The target is a bacterial ArsR family transcriptional regulator.

Target sequence: MRPLTDEQLINPILNCNSKIDILRVLVRAEEPLTGRRIALLGGISGRSCQLSLQALTEAGILIRKVVGRAHTYTLNRDHRLVREVVIPLFQTEDALVS

Starting binder sequence: HHESEERKRLIAAKKAIARGLLYEMGGLLLTSPKANKEMRERFQSLADALINAKNDPNVTVEELDPIIASFEENIAILKA

Backbone model:
Amino acid sequence: MRPLTDEQLINPILNCNSKIDILRVLVRAEEPLTGRRIALLGGISGRSCQLSLQALTEAGILIRKVVGRAHTYTLNRDHRLVREVVIPLFQTEDALVS
Amino acid sequence: HHESEERKRLIAAKKAIARGLLYEMGGLLLTSPKANKEMRERFQSLADALINAKNDPNVTVEELDPIIASFEENIAILKA
């Protein structure tokens, strides 16, 4: 099997940056957030944020719920990668900053 | 004064390097098919070590370099 193309590798890295910002926001959030609010808090363009939210939801990392006409997002805290990588990463980040 | 200031700058630089490697390893653990439970446990141990280093006003380069090396070793495996 051939490796991913440069564009495919570059796209995951760019999405990883937006994904990292989204995950940071959601680890710190005390309530479900809309995509618009996540983009604002993370300093992410609306389009990049929407693409990353879709990818993270499809991977099972986030839970999307419909509230009225809006989608809200939370971390799927039962997911192994969320417990073992995502939460520890950003809890460590917070400990290093404080 | 100069010696202490240069040491502080080197320690700060090593901490910044380790922080960047934390993000790189974390990202690879989310995406790499080579990621496994042992590597996720190692990630958590390295993260804890970095917190302990941050909280230690007397941390040395000799204490930071093994942390950096372990991050780099695991990153290489995850990328291979």

Every structure and binding outcome here comes from computation, and none has been measured.

## Design 1: positions 23 and 54

We begin with two substitutions in the starting binder, our reference: Y to R at position 23 and K to L at position 54. Y23, in helix 1, rests against the target's I20, L89 and E93, hydrogen-bonding to E93. K54, in helix 2, meets target L96 and hydrogen-bonds to the backbone of S98.

The variant's predicted grip loosens greatly, and no reliable bound structure emerges. Losing the aromatic ring or the lysine's hydrogen bond could be responsible.

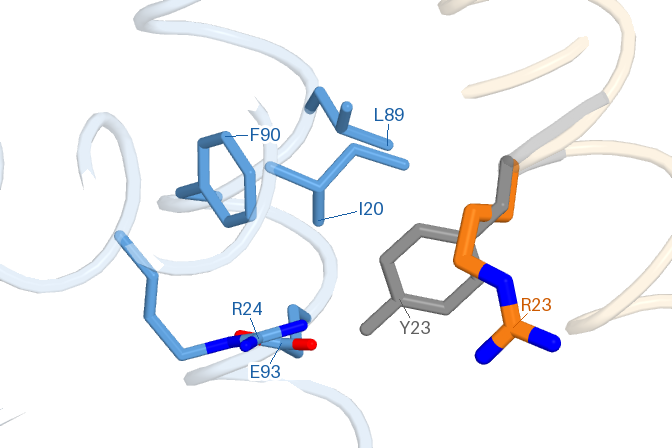
Y to R at position 23, overlaid on the reference pose near target I20, L89 and E93, with the old side chain gray, the new orange and target residues blue. In every panel, a dashed line is a polar contact in that particular model; some don't hold up in repeat predictions, and the text doesn't count them.

## Design 2: positions 30 and 44

Next come L to I at position 30 and Q to Y at position 44. L30, in helix 1, nestles among target L81, V85 and V86. Q44, in helix 2, touches target P88 and hydrogen-bonds to the backbone of E84.

Predicted affinity turns out far lower, with the binder's placement uncertain. Isoleucine branches nearer the backbone and tyrosine is bulkier, so either may fit poorly.

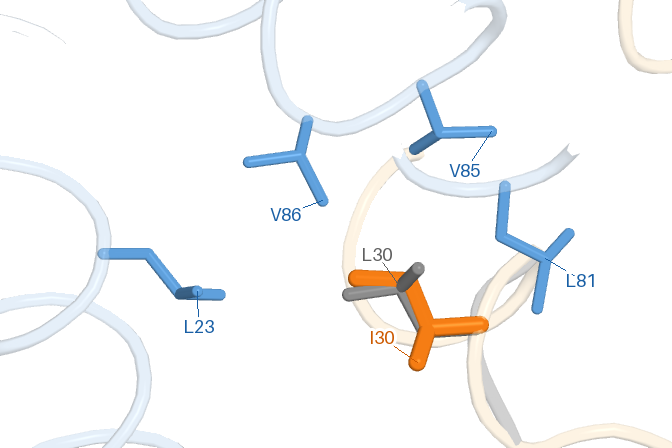
L to I at position 30, overlaid near target L81, V85 and V86.

## Design 3: positions 47 and 54

Here we have A to E at position 47 and K to M at position 54. A47, in helix 2, faces target T92, while K54 reaches L96 and S98.

If you make these substitutions, modelled binding goes down sharply, and no dependable complex forms. Glutamate may crowd T92, and methionine, like leucine, cannot supply lysine's hydrogen bond.

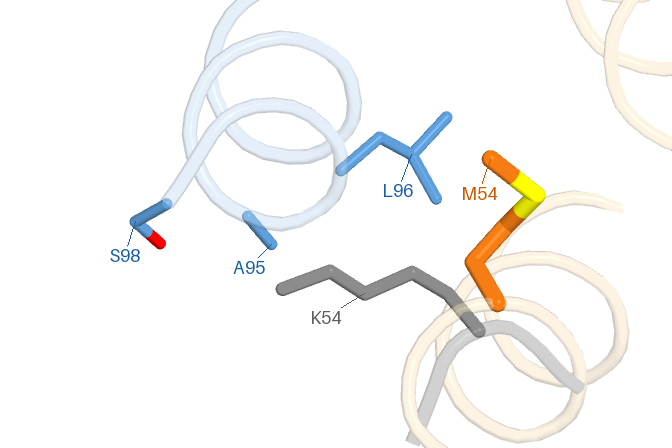
K to M at position 54, overlaid near target A95, L96 and S98.

## Design 4: positions 43 and 44

Now take F to M at position 43 and Q to E at position 44. F43, in helix 2, covers target V85 and L89, and Q44 bonds to the E84 backbone.

The computed grip loosens considerably, leaving the docking unresolved. Methionine lacks the ring's broad face, and glutamate would put negative charge near target E84. Either might matter.

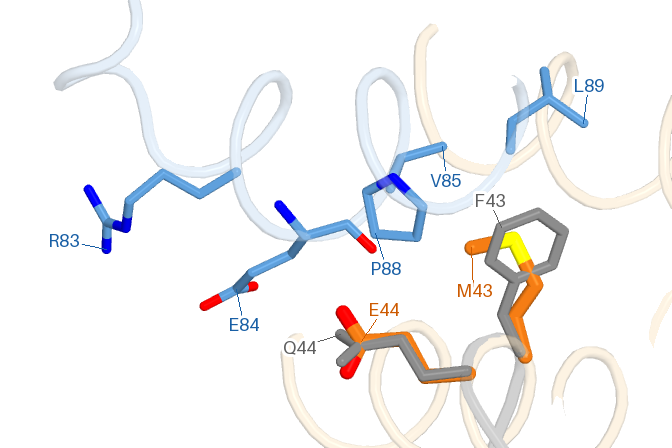
F to M at position 43 and Q to E at 44, overlaid near target E84, V85, P88 and L89.

## Design 5: positions 43 and 47

This design pairs F to V at position 43 with A to T at position 47. The original residues meet target V85 and L89, and T92, respectively.

Affinity is predicted to be much lower, without a trustworthy structure. Valine may leave a gap, and both newcomers branch near the backbone, which helices tend to disfavor.

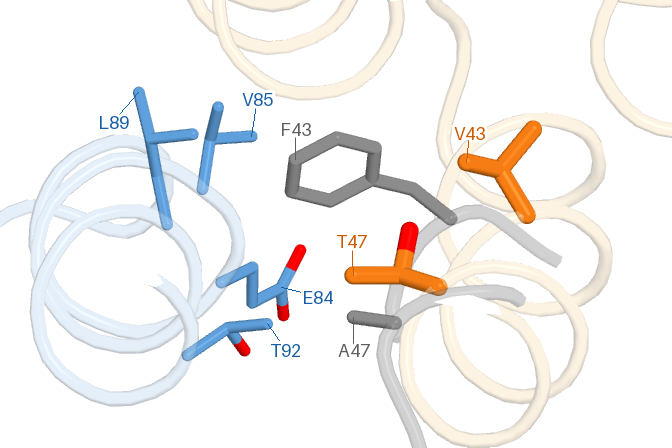
F to V at position 43 and A to T at 47, overlaid near target V85, L89 and T92.

## Design 6: positions 37 and 40

In helix 2, we try K to S at position 37 and R to E at position 40. Both original residues form salt bridges with target E84. R40 also touches V85 and the positively charged R80.

Make these substitutions, and predicted binding goes down steeply, with no clear docking. Neither replacement can form a salt bridge with E84, and the new glutamate may repel it.

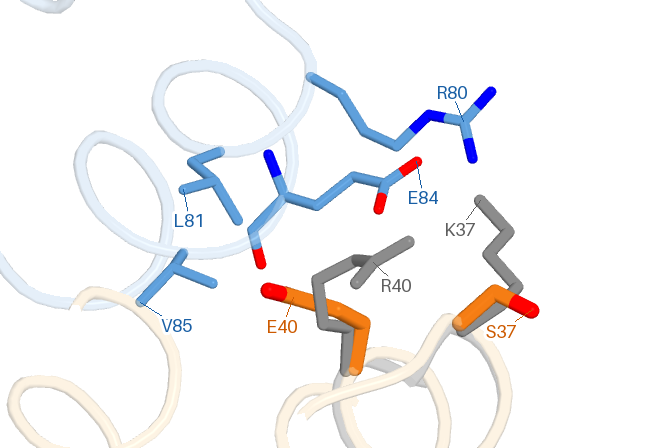
K to S at position 37 and R to E at 40, overlaid near target R80, E84 and V85.

## Design 7: positions 19 and 43

Consider R to E at position 19 and F to Y at position 43. R19, in helix 1, leans on target L96, and F43 on V85 and L89.

The modelled grip loosens drastically, and the binder finds no convincing position. Tyrosine's hydroxyl may suit this nonpolar patch poorly, though the charge reversal could equally be responsible.

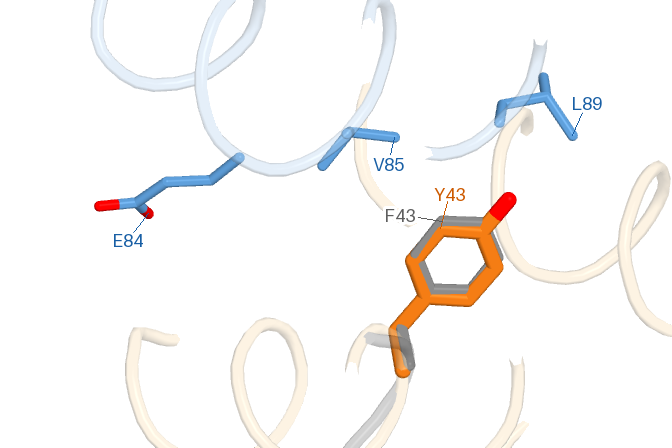
F to Y at position 43, overlaid near target E84, V85 and L89.

## Design 8: positions 41 and 51

Staying in helix 2, we make E to K at position 41 and I to V at position 51. E41 has no persistent target contact, while I51 touches target T92 and A95.

Predicted affinity turns out higher, and this becomes the reference. V51 meets target A95 and L96, while K41 remains uninvolved. The smaller side chain may seat more comfortably, but we cannot separate the two effects.

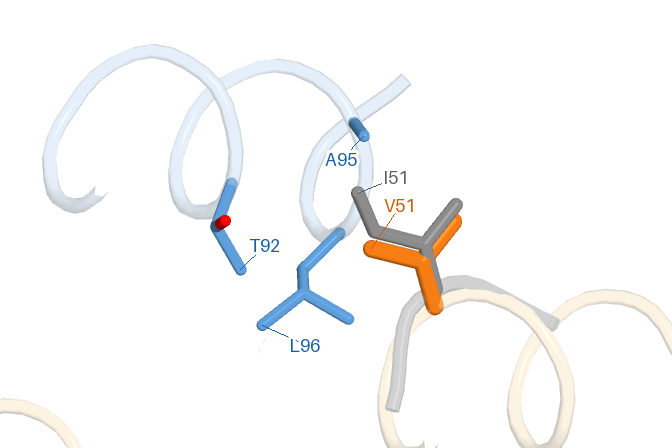
I to V at position 51, beside target T92, A95 and L96.

## Design 9: positions 22 and 29

In helix 1, we try L to F at both positions 22 and 29. L22 lies against target L89 and T92, and L29 against V85.

If you make this pair, computed binding goes down heavily, and the complex is poorly defined. Both sites stay hydrophobic, so the rings' size or shape is a plausible problem.

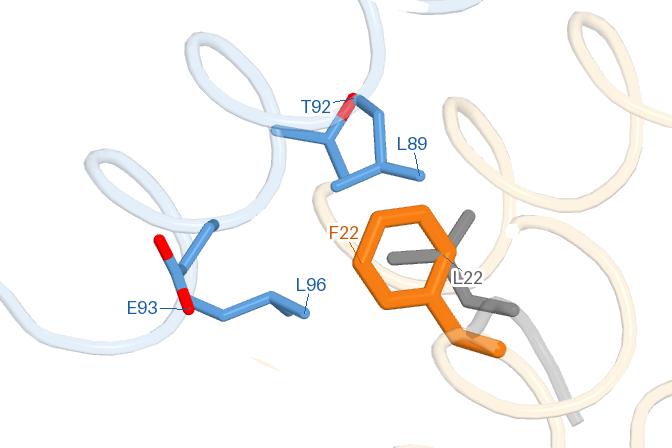
L to F at position 22, near target L89, T92 and E93.

## Design 10: positions 31 and 40

Next are T to Y at position 31 and R to Y at position 40. T31, in helix 1, makes no lasting target contact. R40 lies by target R80 and V85 and forms a salt bridge with E84.

The predicted grip loosens greatly, with no credible bound arrangement. Either ring could obstruct the target's approach.

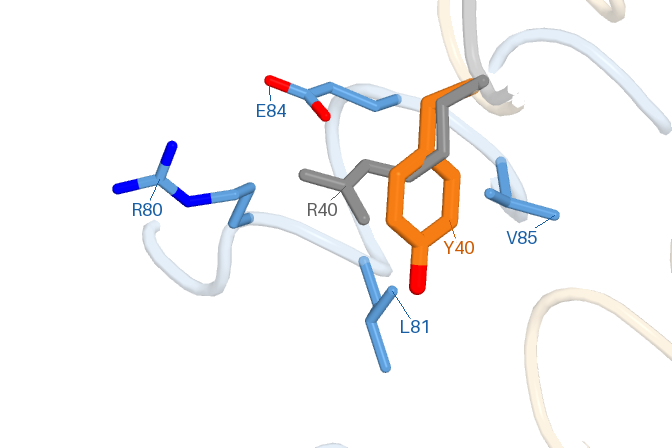
R to Y at position 40, overlaid near target R80, E84 and V85.

## Design 11: positions 27 and 73

We now make G to A at position 27, in helix 1, and E to K at position 73, in helix 3. Neither original residue consistently touches the target.

Modelled affinity turns out lower. A27 gains contact with target I20, and K73 stays off the interface, so the contacts do not explain the decline.

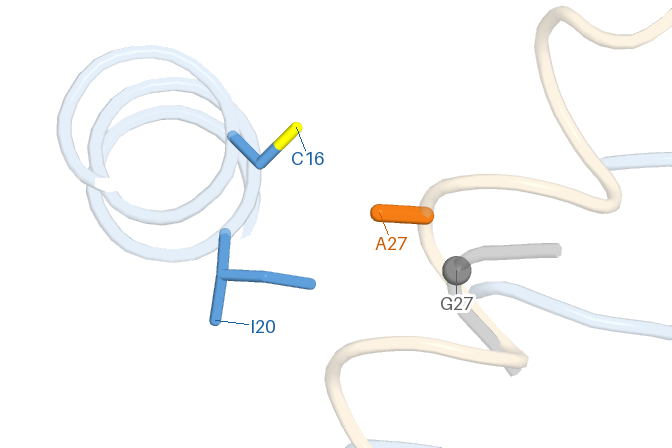
G to A at position 27, beside target C16 and I20.

## Design 12: positions 23 and 47

Here are Y to Q at position 23 and A to M at position 47. Y23 touches target L89 and hydrogen-bonds to E93, while A47 faces T92.

With these substitutions, predicted binding goes down sharply, and the docking is uncertain. Glutamine, like arginine, lacks the ring, and methionine, like glutamate and threonine, may need more room than alanine's site offers.

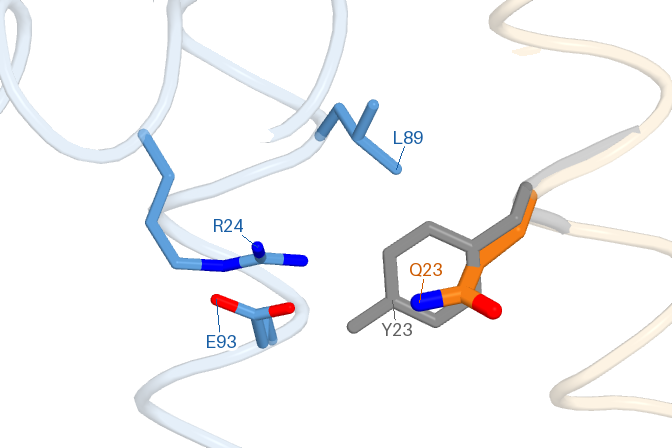
Y to Q at position 23, overlaid near target R24, L89 and E93.

## Design 13: positions 26 and 44

Take G to V at position 26 and Q to L at position 44. G26, in helix 1, only grazes target V85. Q44 meets target P88 and the E84 backbone.

The computed grip neither tightens nor loosens appreciably, so the reference stands. V26 reaches target I20, V85 and L89. L44 keeps P88 but loses the hydrogen bond, and binder L22 loses target T92. Gains and losses may cancel.

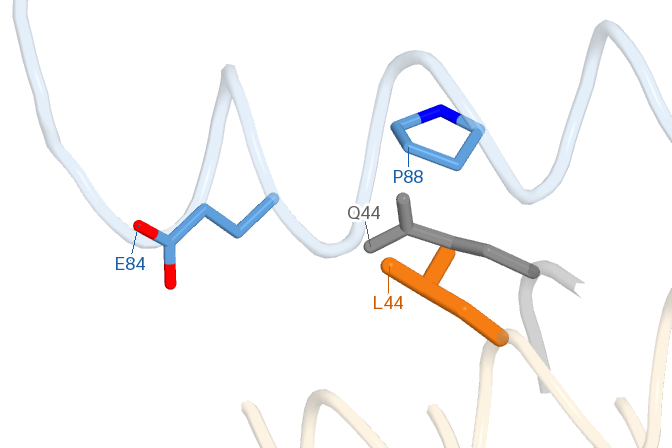
Q to L at position 44, beside target E84 and P88.

## Design 14: positions 26 and 27

Now we make G to A at both positions 26 and 27. G26 skims target V85, and G27 has no regular partner.

Predicted affinity turns out higher, giving a new reference. A26 meets target L89, and A27 brushes I20. Alanine probably steadies the helix while filling a little space. Since A27 also appears in the weaker-predicted design 11, its benefit alone is unproven.

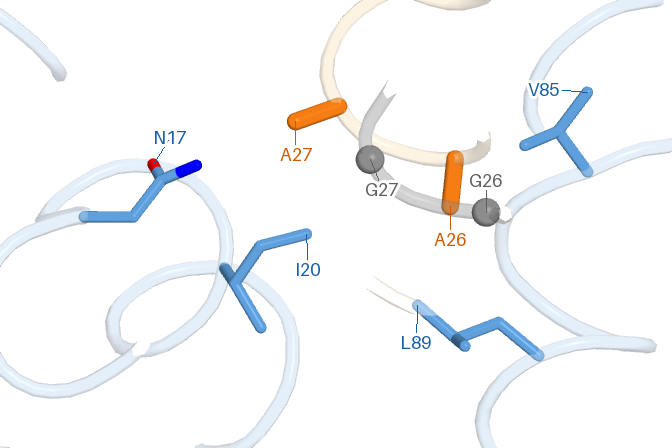
G to A at positions 26 and 27, near target I20, V85 and L89.

## Design 15: positions 37 and 40

This design combines K to E at position 37 with R to A at position 40. K37 now only brushes target E84. R40 touches target R80, L81 and V85 and retains its E84 salt bridge.

If you make both, modelled binding goes up, and we carry them forward. A40 only grazes target R80, E84 and V85, while E37 sits near the like-charged E84, so the contacts offer little explanation. Relieving crowding and repulsion near R80 may help. The salt bridges appear dispensable, so their loss alone is unlikely to explain design 6.

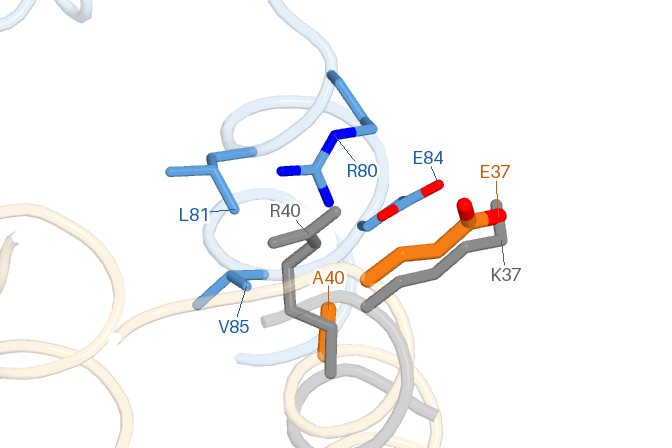
K to E at position 37 and R to A at 40, near target R80, E84 and V85.

## Design 16: positions 36 and 40

We try N to W at position 36 and A to F at position 40. N36, in a loop, skims target R80, and A40 lightly touches R80, E84 and V85.

The predicted grip loosens greatly. F40 presses against target R80, L81, E84 and V85, W36 finds no stable partner, and the binder shifts. Its R19 gains a salt bridge with target E93 but nears positive R24, and its L22 regains T92. Meanwhile, binder Y23, L30 and T31 lose target I20, V86 and K19, respectively. Added bulk may pry the surfaces out of alignment.

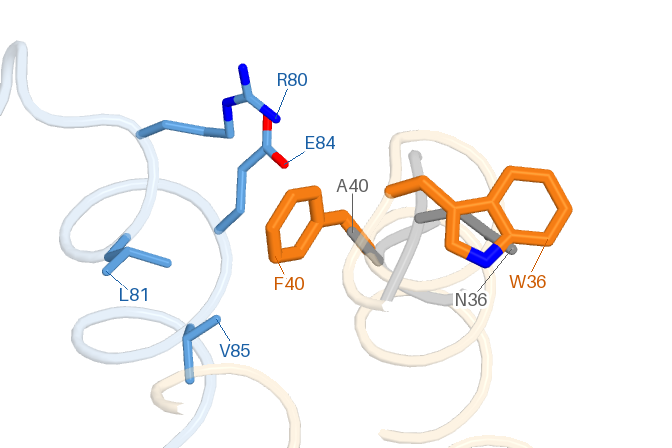
N to W at position 36 and A to F at 40, with the old binder overlaid on the new pose near target R80, L81, E84 and V85.

## Design 17: positions 27 and 50

Next come A to R at position 27 and L to M at position 50. A27 now rests against target I20, and L50, in helix 2, against L96.

Computed affinity turns out lower. M50 keeps L96, but R27 merely grazes target C16, and binder T31 loses target K19. Arginine may be too long for this spot, although methionine could contribute.

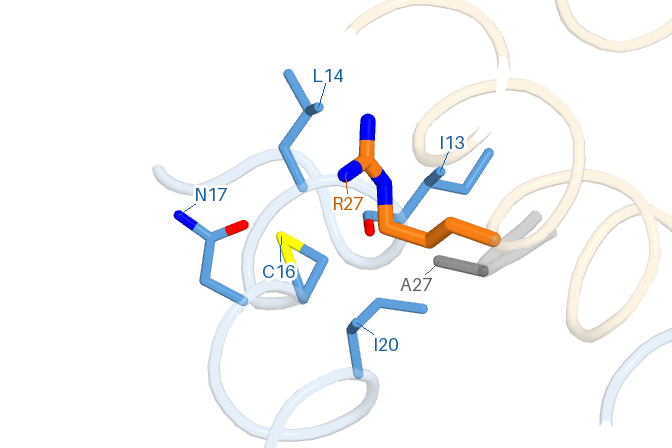
A to R at position 27, near target C16, N17 and I20.

## Design 18: positions 26 and 31

In helix 1, consider A to K at position 26 and T to R at position 31. A26 touches target L89, and T31 touches target K19.

Make these substitutions, and predicted binding goes down steeply, without a dependable structure. Lysine may bury a charge where alanine and valine fit, and arginine may repel K19.

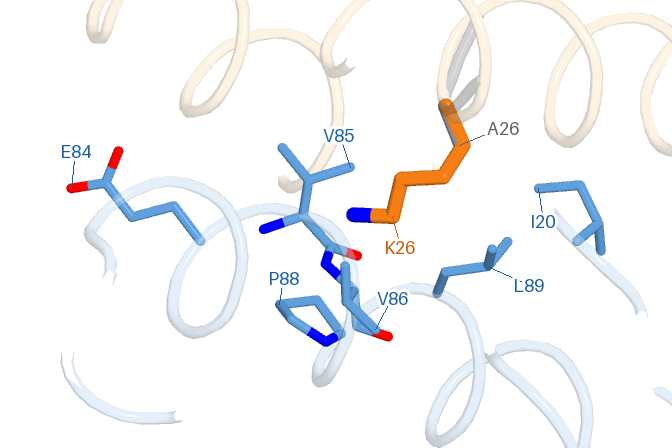
A to K at position 26, overlaid near target I20, V85 and L89.

## Design 19: positions 22 and 44

Here we combine L to F at position 22 with Q to Y at position 44. L22 meets target L89, while Q44 touches E84 and P88 and hydrogen-bonds to the E84 backbone.

The modelled grip loosens considerably. F22 reaches target L89 and T92, and binder K54 gains a hydrogen bond to the target's A95 backbone. Y44 keeps only P88. Since leucine is tolerated at 44 in design 13, ring bulk at either site seems a likelier cause than the lost hydrogen bond alone.

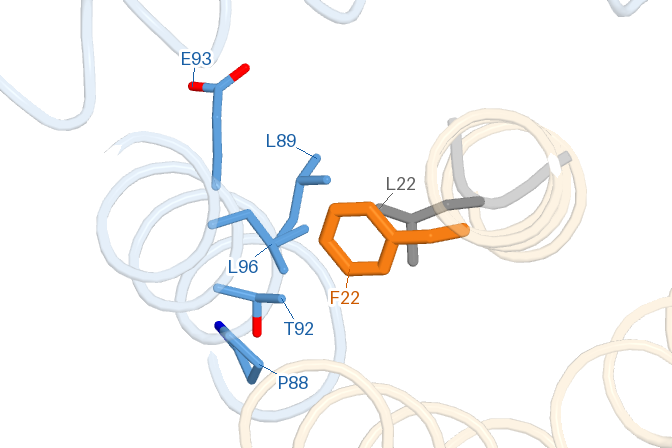
L to F at position 22, near target L89, T92 and E93.

## What the predictions favor

Design 15 is the best overall, with a confidently modelled interface and much stronger predicted binding than the start. It carries A26, A27, E37, A40, K41 and V51.

Final sequence: HHESEERKRLIAAKKAIARGLLYEMAALLLTSPKANEEMAKRFQSLADALVNAKNDPNVTVEELDPIIASFEENIAILKA

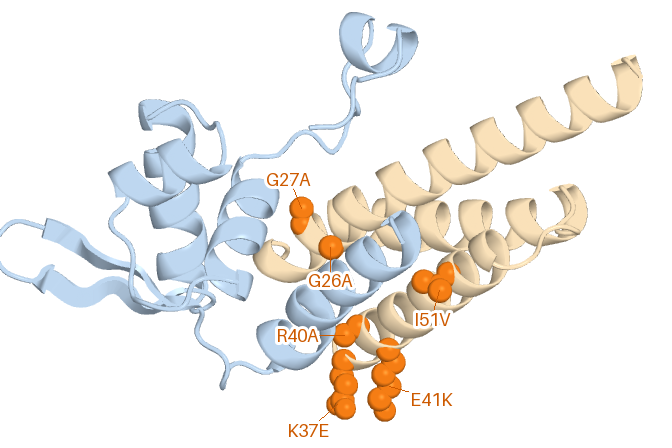
The final complex, with the target pale blue, the binder pale orange and the substituted side chains as orange spheres.

The predictions favor a close, largely nonpolar fit along the target's helical surface at I20, V85, L89, T92 and L96. The binder supplies leucines at 22, 29, 30 and 50, phenylalanine at 43, valine at 51, and R19 against target L96. It keeps hydrogen bonds from Y23 to target E93, and from Q44 and K54 to the target backbone, though Q44 appears replaceable in at least one pairing.

Small side chains are favored at binder positions 26, 27, 40 and 47, while salt bridges to target E84 seem optional. The predictions argue against new aromatic rings at 22, 40 and 44, long charged residues at 26 and 27, and replacing Y23 or F43. Because the substitutions all come in pairs, these single-position preferences remain inferences.